# Swaps in a nanobody against VapC

The target is the tRNA(fMet)-specific endonuclease VapC from Bacillota.

Target sequence: MVMLDTNMILRYLLNDNEDMALEAEDIIKKGQVYVTIEIIAEVVYVLKGVYSVEREKIKECLLIFLKEVTAVEEEVLKLGIETYARHNLDFPDCILYAYNKIKGYEIKTFDKKLLKLLNQTS

Starting nanobody, numbered sequentially rather than by an antibody scheme: QVQLVESGGGMVQPGGSLRLSCAASGFVFIHFDMSWVRRAPGKGPEWVSTIKAAEGTTNYADSVKGRFTISRDNAKNTLYLQMNSLKPEDTALYYCAAEQILTGREHWGQGTQVTVSS

The two are predicted to dock like this:
Amino acid sequence: MVMLDTNMILRYLLNDNEDMALEAEDIIKKGQVYVTIEIIAEVVYVLKGVYSVEREKIKECLLIFLKEVTAVEEEVLKLGIETYARHNLDFPDCILYAYNKIKGYEIKTFDKKLLKLLNQTS
Amino acid sequence: QVQLVESGGGMVQPGGSLRLSCAASGFVFIHFDMSWVRRAPGKGPEWVSTIKAAEGTTNYADSVKGRFTISRDNAKNTLYLQMNSLKPEDTALYYCAAEQILTGREHWGQGTQVTVSS
């Protein structure tokens, strides 16, 4: 079982260092690569904050990536990514929303935007 | 080390068909939107078709809709263009182009010539 750190994932997704991106691709193609919500959250943070990537592009890229790797809590992660593209929430809040919808967890938060979203039926 | 190498061009009569290929190497193919762009003699570049990295959504210029089909094989890092019902107006140098979905960085091939004439 293999896990990639955030930097390896970023080189793979950005392809901004060709040798590093191809090395990451080789590892992923060999299979049994696992990712966690924590690592994906860091990837999202860097793509948005450092590289100024738009949310829709982050979603597009990550949904492709999740087809190549095994994600812990995949259903929660996918909904979190989709929520992130549709709403102006930080990614961790999108994950809390996803846990509410997928796992039924009650979410306690001071964030008014997240509270509004949790109280919607749609 | 990035390379895009087009092939499959040639001479064909009106109404004929050709299949173009573009072999890609030196980058992670599935993270790039892929396009065909053509340049006819004495004219500027004309976008022909794009296939997006995600879900394979395709778009075509009006001049080729219904006659051309773009496709990609991500396992082989290869882009294709099936060209049917070819017309003399399709005569051009056909370029393969790749655009990174996160950064917009572009790579281009050298082109393959398609000539449609009697």

All structures and binding outcomes here are computed, not measured.

## Trial 1

In the starting design, the first baseline, CDR3 residue Leu102 rests against target Leu13, Leu14, Lys57 and Cys61. Does Leu102→Phe strengthen predicted binding?

Result: No, predicted binding gets weaker. The ring keeps those contacts and adds target Leu47 and Val53, but may be too bulky to sit comfortably in this largely hydrophobic pocket.

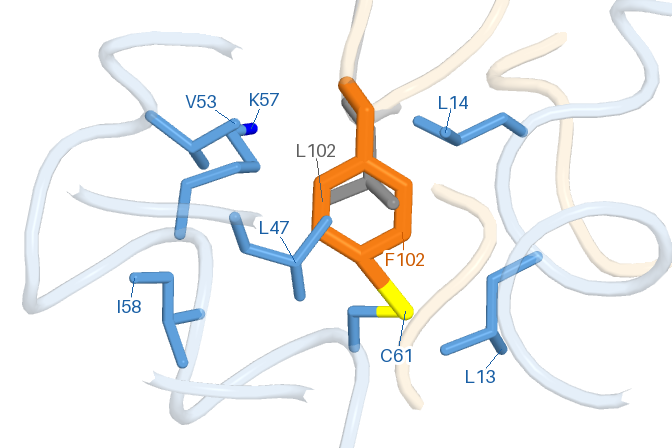
Leu102→Phe, with the old side chain gray, the new one orange, and target residues including Leu13, Leu47 and Val53 blue. These views use one predicted model apiece and draw its polar contacts as dashes; the text goes by what most predictions agree on, which may be fewer bonds.

## Trial 2

Suppose Leu102→Val were present in that same pocket. Would the nanobody be a poorer predicted binder?

Result: No, it is predicted to be about as good as before. Valine keeps target Leu14 and Cys61, and reaching Val53 perhaps offsets losing Leu13 and Lys57. The baseline keeps leucine.

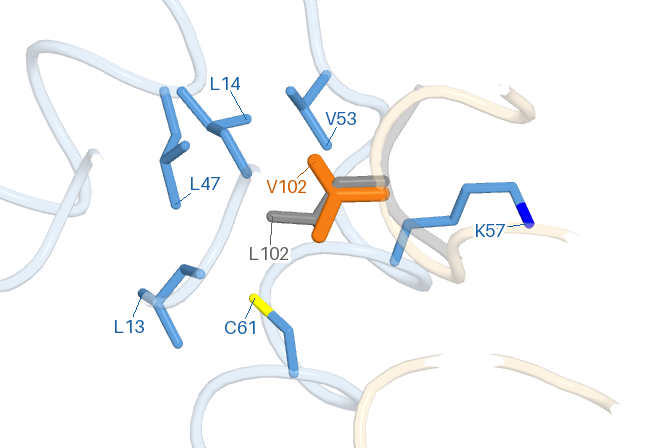
Leu102→Val among target Leu13, Leu14, Val53, Lys57 and Cys61.

## Trial 3

Ala54 in CDR2 touches target Glu60 and Ile64. Frankly, is Ala54→Tyr bad news for predicted binding?

Result: No, good news: predicted binding rises, and Tyr54 joins the baseline. It lies against target Ile64 and Lys67, probably covering more of that helix than a methyl group can. Contacts also shift elsewhere, with binder His31 trading its hydrogen bond to the target's Tyr12 backbone for one to Glu68.

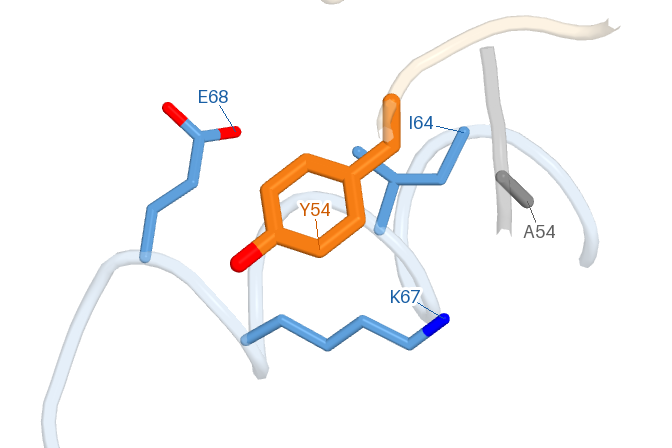
Ala54→Tyr beside target Ile64, Lys67 and Glu68, with the old binder laid onto the new pose.

## Trial 4

Ile30 in CDR1 leans on target Glu68. Would you say Ile30→Lys pushes predicted affinity up or down?

Result: Down, in the prediction. Lysine forms a salt bridge with Glu68 and a hydrogen bond to target Tyr12. However, binder His31 switches from Glu68 back to the Tyr12 backbone, so the bridge may merely displace a useful interaction.

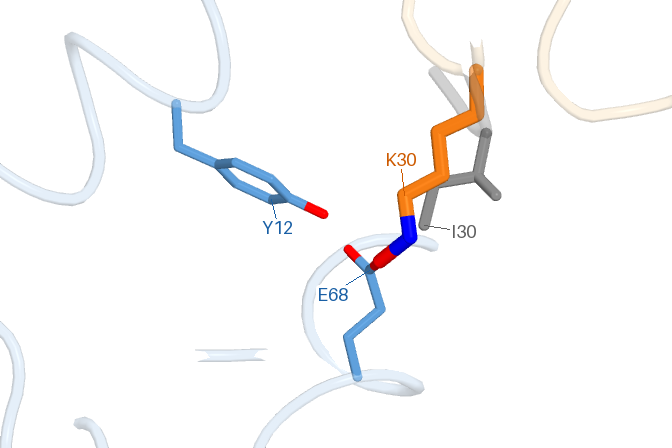
Ile30→Lys with target Tyr12 and Glu68.

## Trial 5

Val28 in CDR1 touches target Tyr12, Ala21 and Glu25, with a backbone hydrogen bond to Asn15. In CDR3, Gln100 hydrogen-bonds to the target backbone at Leu13 and Leu14, while Ile101 meets target Glu60 and Cys61. Relative to the baseline, is Val28→Pro + Gln100→Asn + Ile101→Leu predicted to bind more tightly or more loosely?

Result: More loosely, as modelled. Pro28 retains only Tyr12 and Asn15 and loses the hydrogen bond, Asn100 bonds only to Leu14, and Leu101 keeps both partners. The missing bonds may matter, though no swap is isolated.

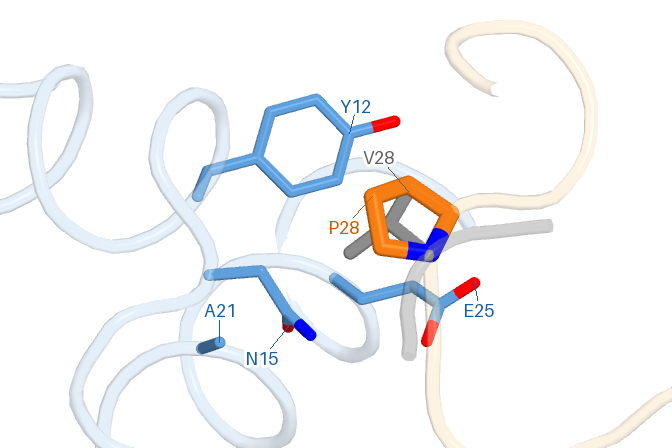
Val28→Pro with target Tyr12, Asn15, Ala21 and Glu25.

## Trial 6

Binder Val28 and His31 both touch target Tyr12, and His31 also meets target Leu13 and hydrogen-bonds to Glu68. Lys52 in CDR2 forms a salt bridge with target Glu60. Suppose Val28→Pro + His31→Phe + Lys52→Arg were present. Would predicted binding be poorer?

Result: No, it is predicted to be about as good, and the baseline stands. Phe31 reaches target Tyr12, Leu13, Cys61, Ile64 and Phe65. Pro28 again loses the backbone bond, and Arg52 keeps the bridge but approaches the target's positive Lys57. Gains and losses may cancel.

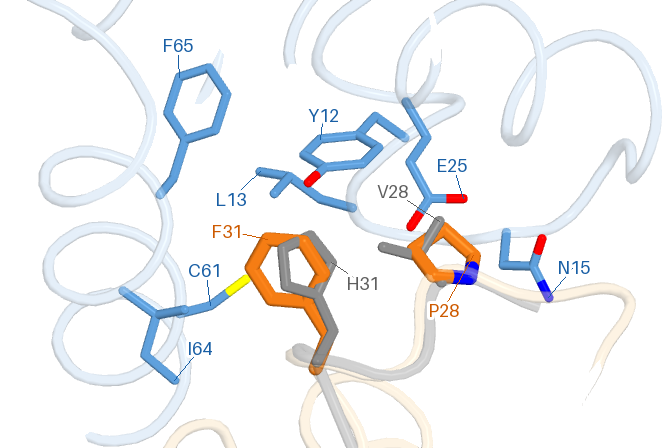
His31→Phe + Val28→Pro with target Tyr12, Leu13, Asn15, Ile64 and Phe65.

## Trial 7

Phe32 in CDR1 has no consistent contact with the target. Is Phe32→Tyr bad news for predicted binding?

Result: No, the prediction is neutral news. Tyrosine only grazes target Asn15, so its hydroxyl seems to add little. The swap is not kept.

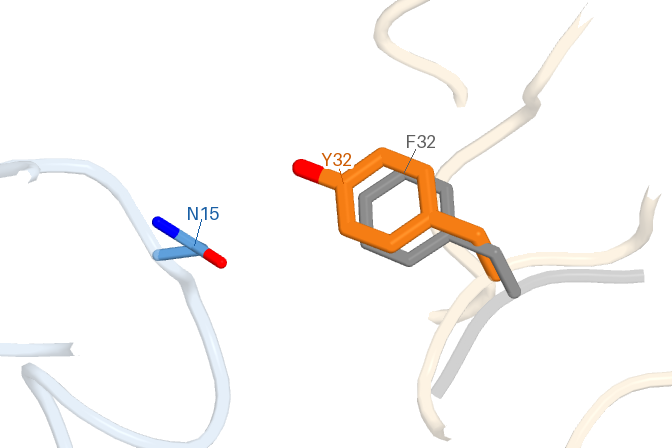
Phe32→Tyr near target Asn15.

## Trial 8

Gly26 and Phe27 in CDR1 skim target Asn15 and Leu22, with Gly26 also near target Glu18. Arg105 in CDR3 brushes target Leu14 and Asn15. In your opinion, does Gly26→His + Phe27→Leu + Arg105→Ser push predicted affinity up or down?

Result: Neither direction, it seems, so the baseline stays. His26 and Leu27 make only glancing contacts and Ser105 makes no lasting one, suggesting that these positions are peripheral.

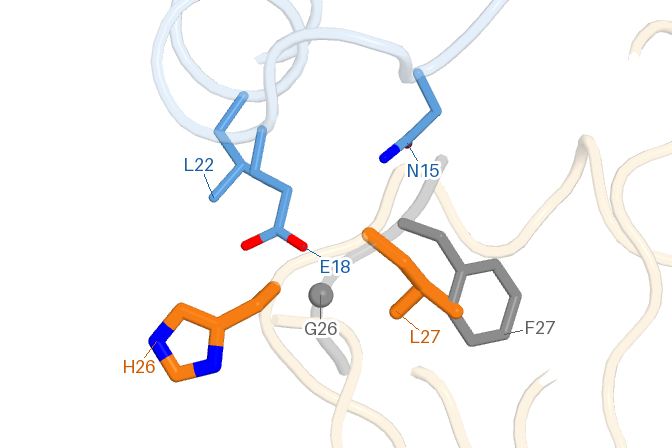
Gly26→His + Phe27→Leu near target Asn15, Glu18 and Leu22.

## Trial 9

Binder Val28 sits against target Tyr12, Ala21 and Glu25, Lys52 pairs with target Glu60, and Arg105 lies at the rim. Is Val28→Ile + Lys52→Ile + Arg105→Trp a tighter or looser predicted binder than the baseline?

Result: Looser, as computed. Ile28 keeps valine's contacts and adds target Leu22, while neither Ile52 nor Trp105 settles against the target. The lost salt bridge is a plausible cause, though it is not tested alone.

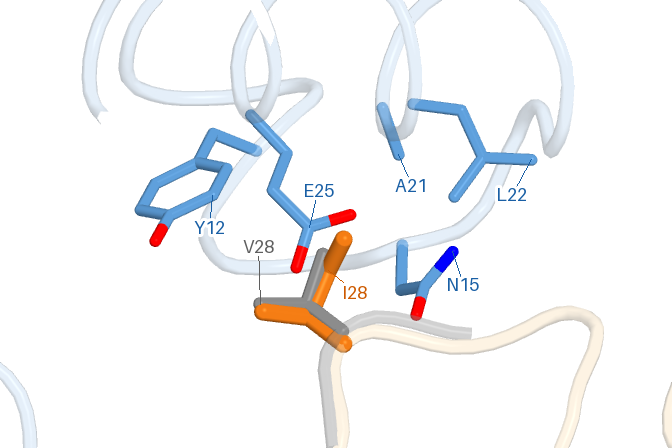
Val28→Ile with target Tyr12, Ala21, Leu22 and Glu25.

## Trial 10

Binder Arg105 only brushes target Leu14 and Asn15. Does Arg105→Lys strengthen predicted binding?

Result: No, predicted binding stays about the same, and arginine remains. Lysine finds no stable partner, which fits a position that contributes little.

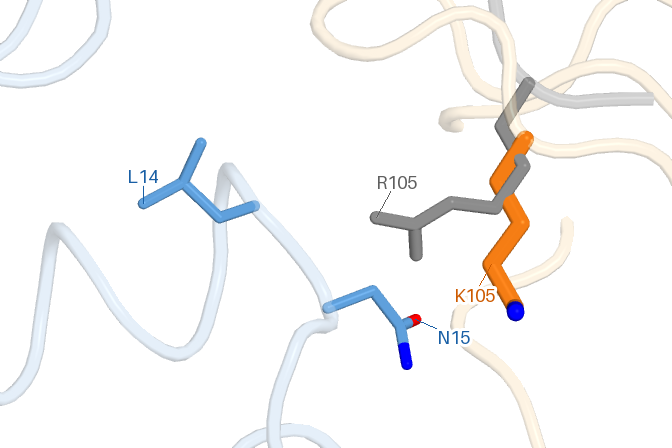
Arg105→Lys near target Leu14 and Asn15.

## Trial 11

Binder Val28 nestles by target Tyr12, Lys52 bridges to target Glu60, and Ala53 in CDR2 grazes target Ile64. Suppose Val28→Leu + Lys52→Arg + Ala53→Arg were present. Would predicted binding be poorer?

Result: Yes, it is predicted to be far poorer. The nanobody cannot be placed reliably, so contacts offer no explanation. Adjacent arginines near target Lys57 might be hard to accommodate.

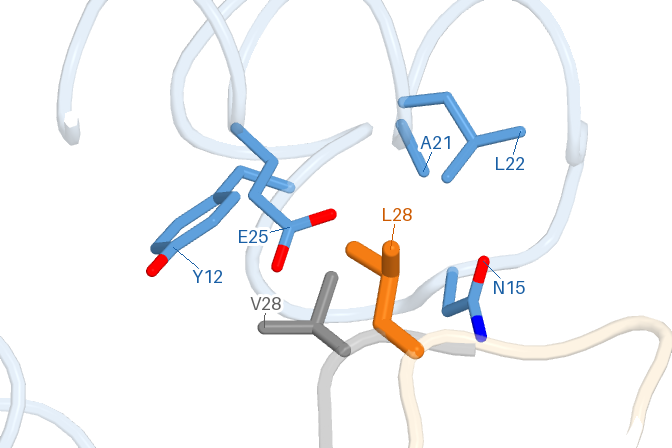
Val28→Leu with target Tyr12, Asn15, Ala21 and Glu25.

## Trial 12

Binder His31 touches target Tyr12 and Leu13 and hydrogen-bonds to Glu68. Honestly, is His31→Phe alone bad news for predicted binding?

Result: No, good news: predicted binding rises, and Phe31 enters the baseline. It keeps Tyr12 and Leu13 and adds target Cys61, Ile64 and Phe65, while binder Tyr54 takes over the bond to Glu68. A nonpolar ring probably suits this hydrophobic patch better, a benefit apparently masked by the companion swaps in trial 6.

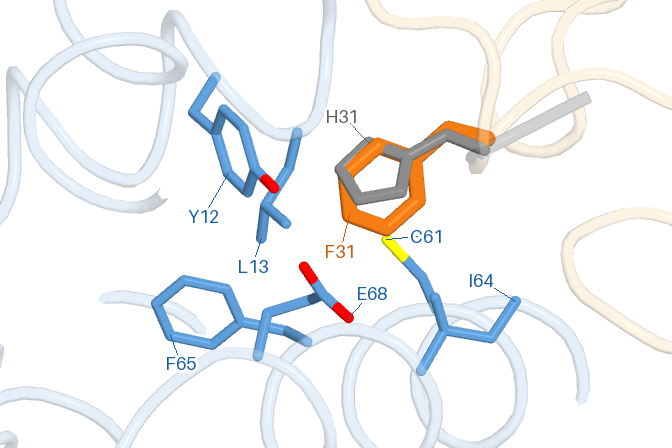
His31→Phe among target Tyr12, Leu13, Cys61, Ile64 and Phe65.

## Trial 13

Phe29 in CDR1 grazes target Glu25, Tyr54 lies on target Ile64, Lys67 and Glu68, and Leu102 fills the pocket by target Leu13 and Leu14. Would you expect Phe29→Asn + Tyr54→His + Leu102→Glu to push predicted affinity up or down?

Result: Far down, and the prediction gives no trustworthy bound arrangement. Burying glutamate's charge in a hydrophobic pocket is a likely cost, but any of the swaps could contribute.

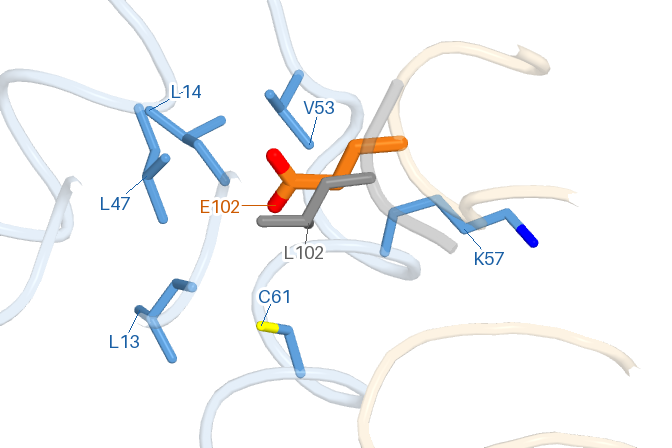
Leu102→Glu by target Leu13, Leu14 and Cys61, with the variant laid onto the earlier design's pose.

## Trial 14

Binder Ile30 touches target Ile64 and Glu68, Phe31 spans the hydrophobic patch, and Ile101 meets target Glu60 and Cys61. Relative to the baseline, is Ile30→Tyr + Phe31→Leu + Ile101→Val a tighter or looser predicted binder?

Result: Much looser, as modelled. Tyr30 adds a hydrogen bond to target Tyr12 and Val101 keeps both partners, but Leu31 loses target Cys61, Ile64 and Phe65. Uncovering that patch is the likeliest reason, though the swaps cannot be separated.

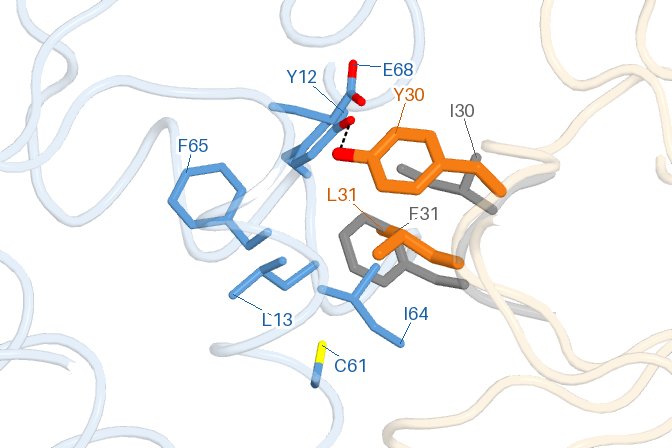
Phe31→Leu + Ile30→Tyr with target Tyr12, Cys61, Ile64, Phe65 and Glu68.

## Trial 15

Binder Val28 contacts target Tyr12, Asn15, Ala21 and Glu25, Phe29 skims that same glutamate, and Gln100 bonds to the target's Leu13 backbone. Does Val28→Asp + Phe29→His + Gln100→Ile strengthen predicted binding?

Result: No, predicted binding gets far weaker. Asp28 puts a negative charge near target Glu25 and Glu68, while His29 and Ile100 hold no contact. Repulsion and lost hydrogen bonds probably act together.

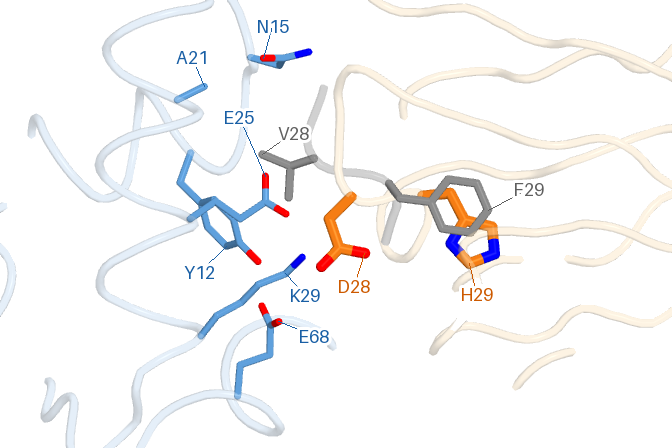
Val28→Asp + Phe29→His with target Tyr12, Asn15, Glu25 and Glu68.

## Trial 16

Binder Ile30 rests on target Ile64 and Glu68, Gln100 bonds to the target's Leu13 backbone, and Ile101 touches target Glu60 and Cys61. Suppose Ile30→Lys + Gln100→His + Ile101→Leu were present. Would the nanobody be a poorer predicted binder?

Result: No, it is predicted to be a better one, and all three swaps join the baseline. Lys30 keeps both contacts and adds a salt bridge to Glu68. His100 bonds to the target backbone at Leu13 and Leu14 and lies against Leu14, while Leu101 adds target Lys57. Lys30 hurts alone in trial 4, so either its changed surroundings matter or the CDR3 swaps outweigh it.

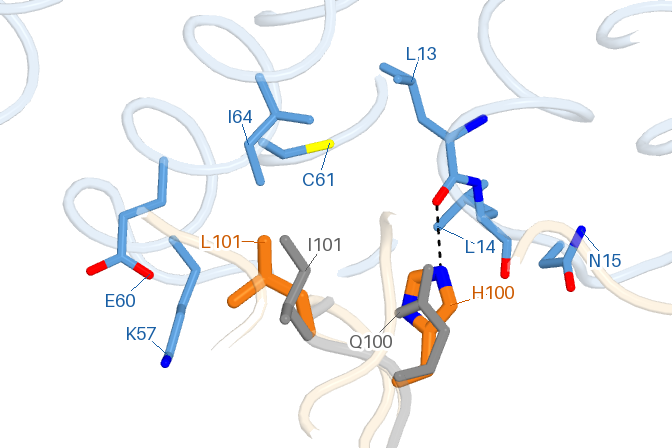
Ile101→Leu + Gln100→His with target Leu13, Leu14, Lys57, Glu60 and Cys61.

## Trial 17

Binder Tyr54 now covers target Glu60, Leu63 and Ile64. Plainly put, is Tyr54→Ala bad news for predicted binding?

Result: Yes, predicted binding suffers. Alanine reaches only Glu60, supporting the idea that the ring helps by covering the helix surface.

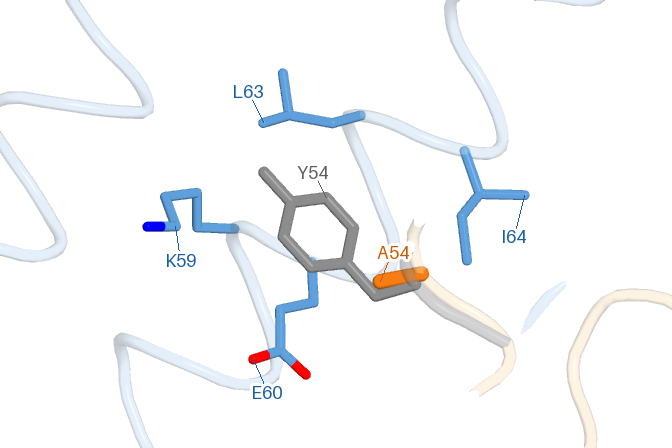
Tyr54→Ala beside target Glu60, Leu63 and Ile64.

## Trial 18

Binder Leu102 still sits among target Leu13, Leu14, Lys57 and Cys61. In your view, does Leu102→Pro push predicted affinity up or down?

Result: Sharply down, in the prediction. Proline touches only Cys61, probably leaving the pocket underfilled, and its constrained backbone may also distort CDR3.

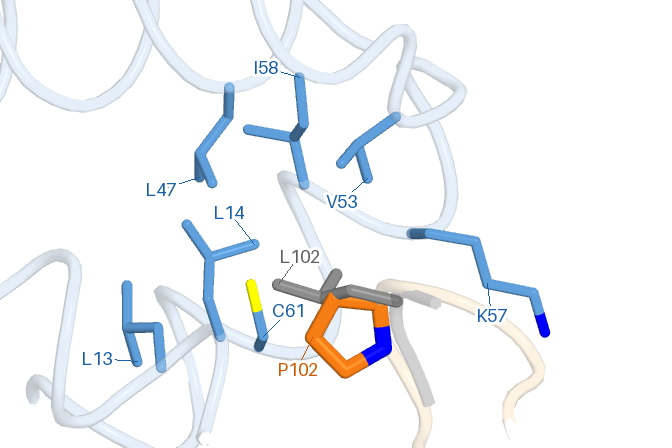
Leu102→Pro among target Leu13, Leu14, Lys57 and Cys61.

## Which design comes out best?

The best carries Ile30→Lys + His31→Phe + Ala54→Tyr + Gln100→His + Ile101→Leu. It is predicted to bind far better than the start, with a confidently modelled interface.

Final sequence: QVQLVESGGGMVQPGGSLRLSCAASGFVFKFFDMSWVRRAPGKGPEWVSTIKAYEGTTNYADSVKGRFTISRDNAKNTLYLQMNSLKPEDTALYYCAAEHLLTGREHWGQGTQVTVSS

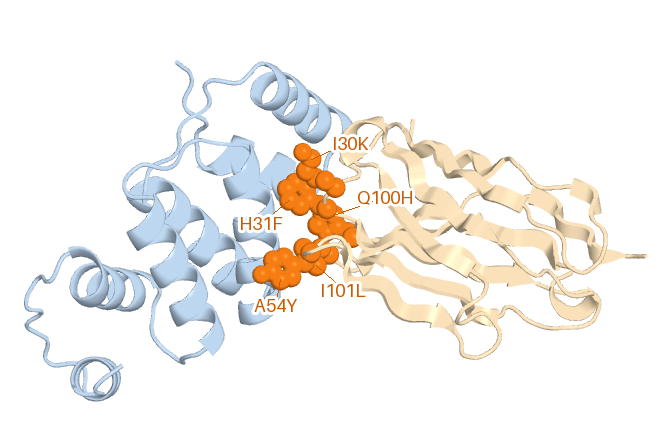
The final complex, with the target pale blue, the binder pale orange, and side chains that differ from the start as orange spheres.

## What does this target want from a binder?

The predictions favor well-fitted nonpolar side chains over target Tyr12, Leu13, Leu14, Cys61 and Ile64. On the binder, single swaps support phenylalanine at 31, tyrosine at 54, and leucine or valine at 102.

With less certainty, because the evidence comes from combined swaps, they favor valine at 28 with its backbone bond to target Asn15, a hydrogen-bonding residue such as histidine at 100, and an aliphatic one at 101. Lysine at 30 features in a gain only alongside other swaps, while binder positions 26, 27, 32 and 105 seem to offer little.

The predictions argue against phenylalanine or proline at 102 and alanine at 54. More tentatively, they disfavor negative charge at 28 or 102, leucine at 31, isoleucine at 52, and paired arginines at 52 and 53. Extra contacts or a new salt bridge do not by themselves ensure better predicted binding.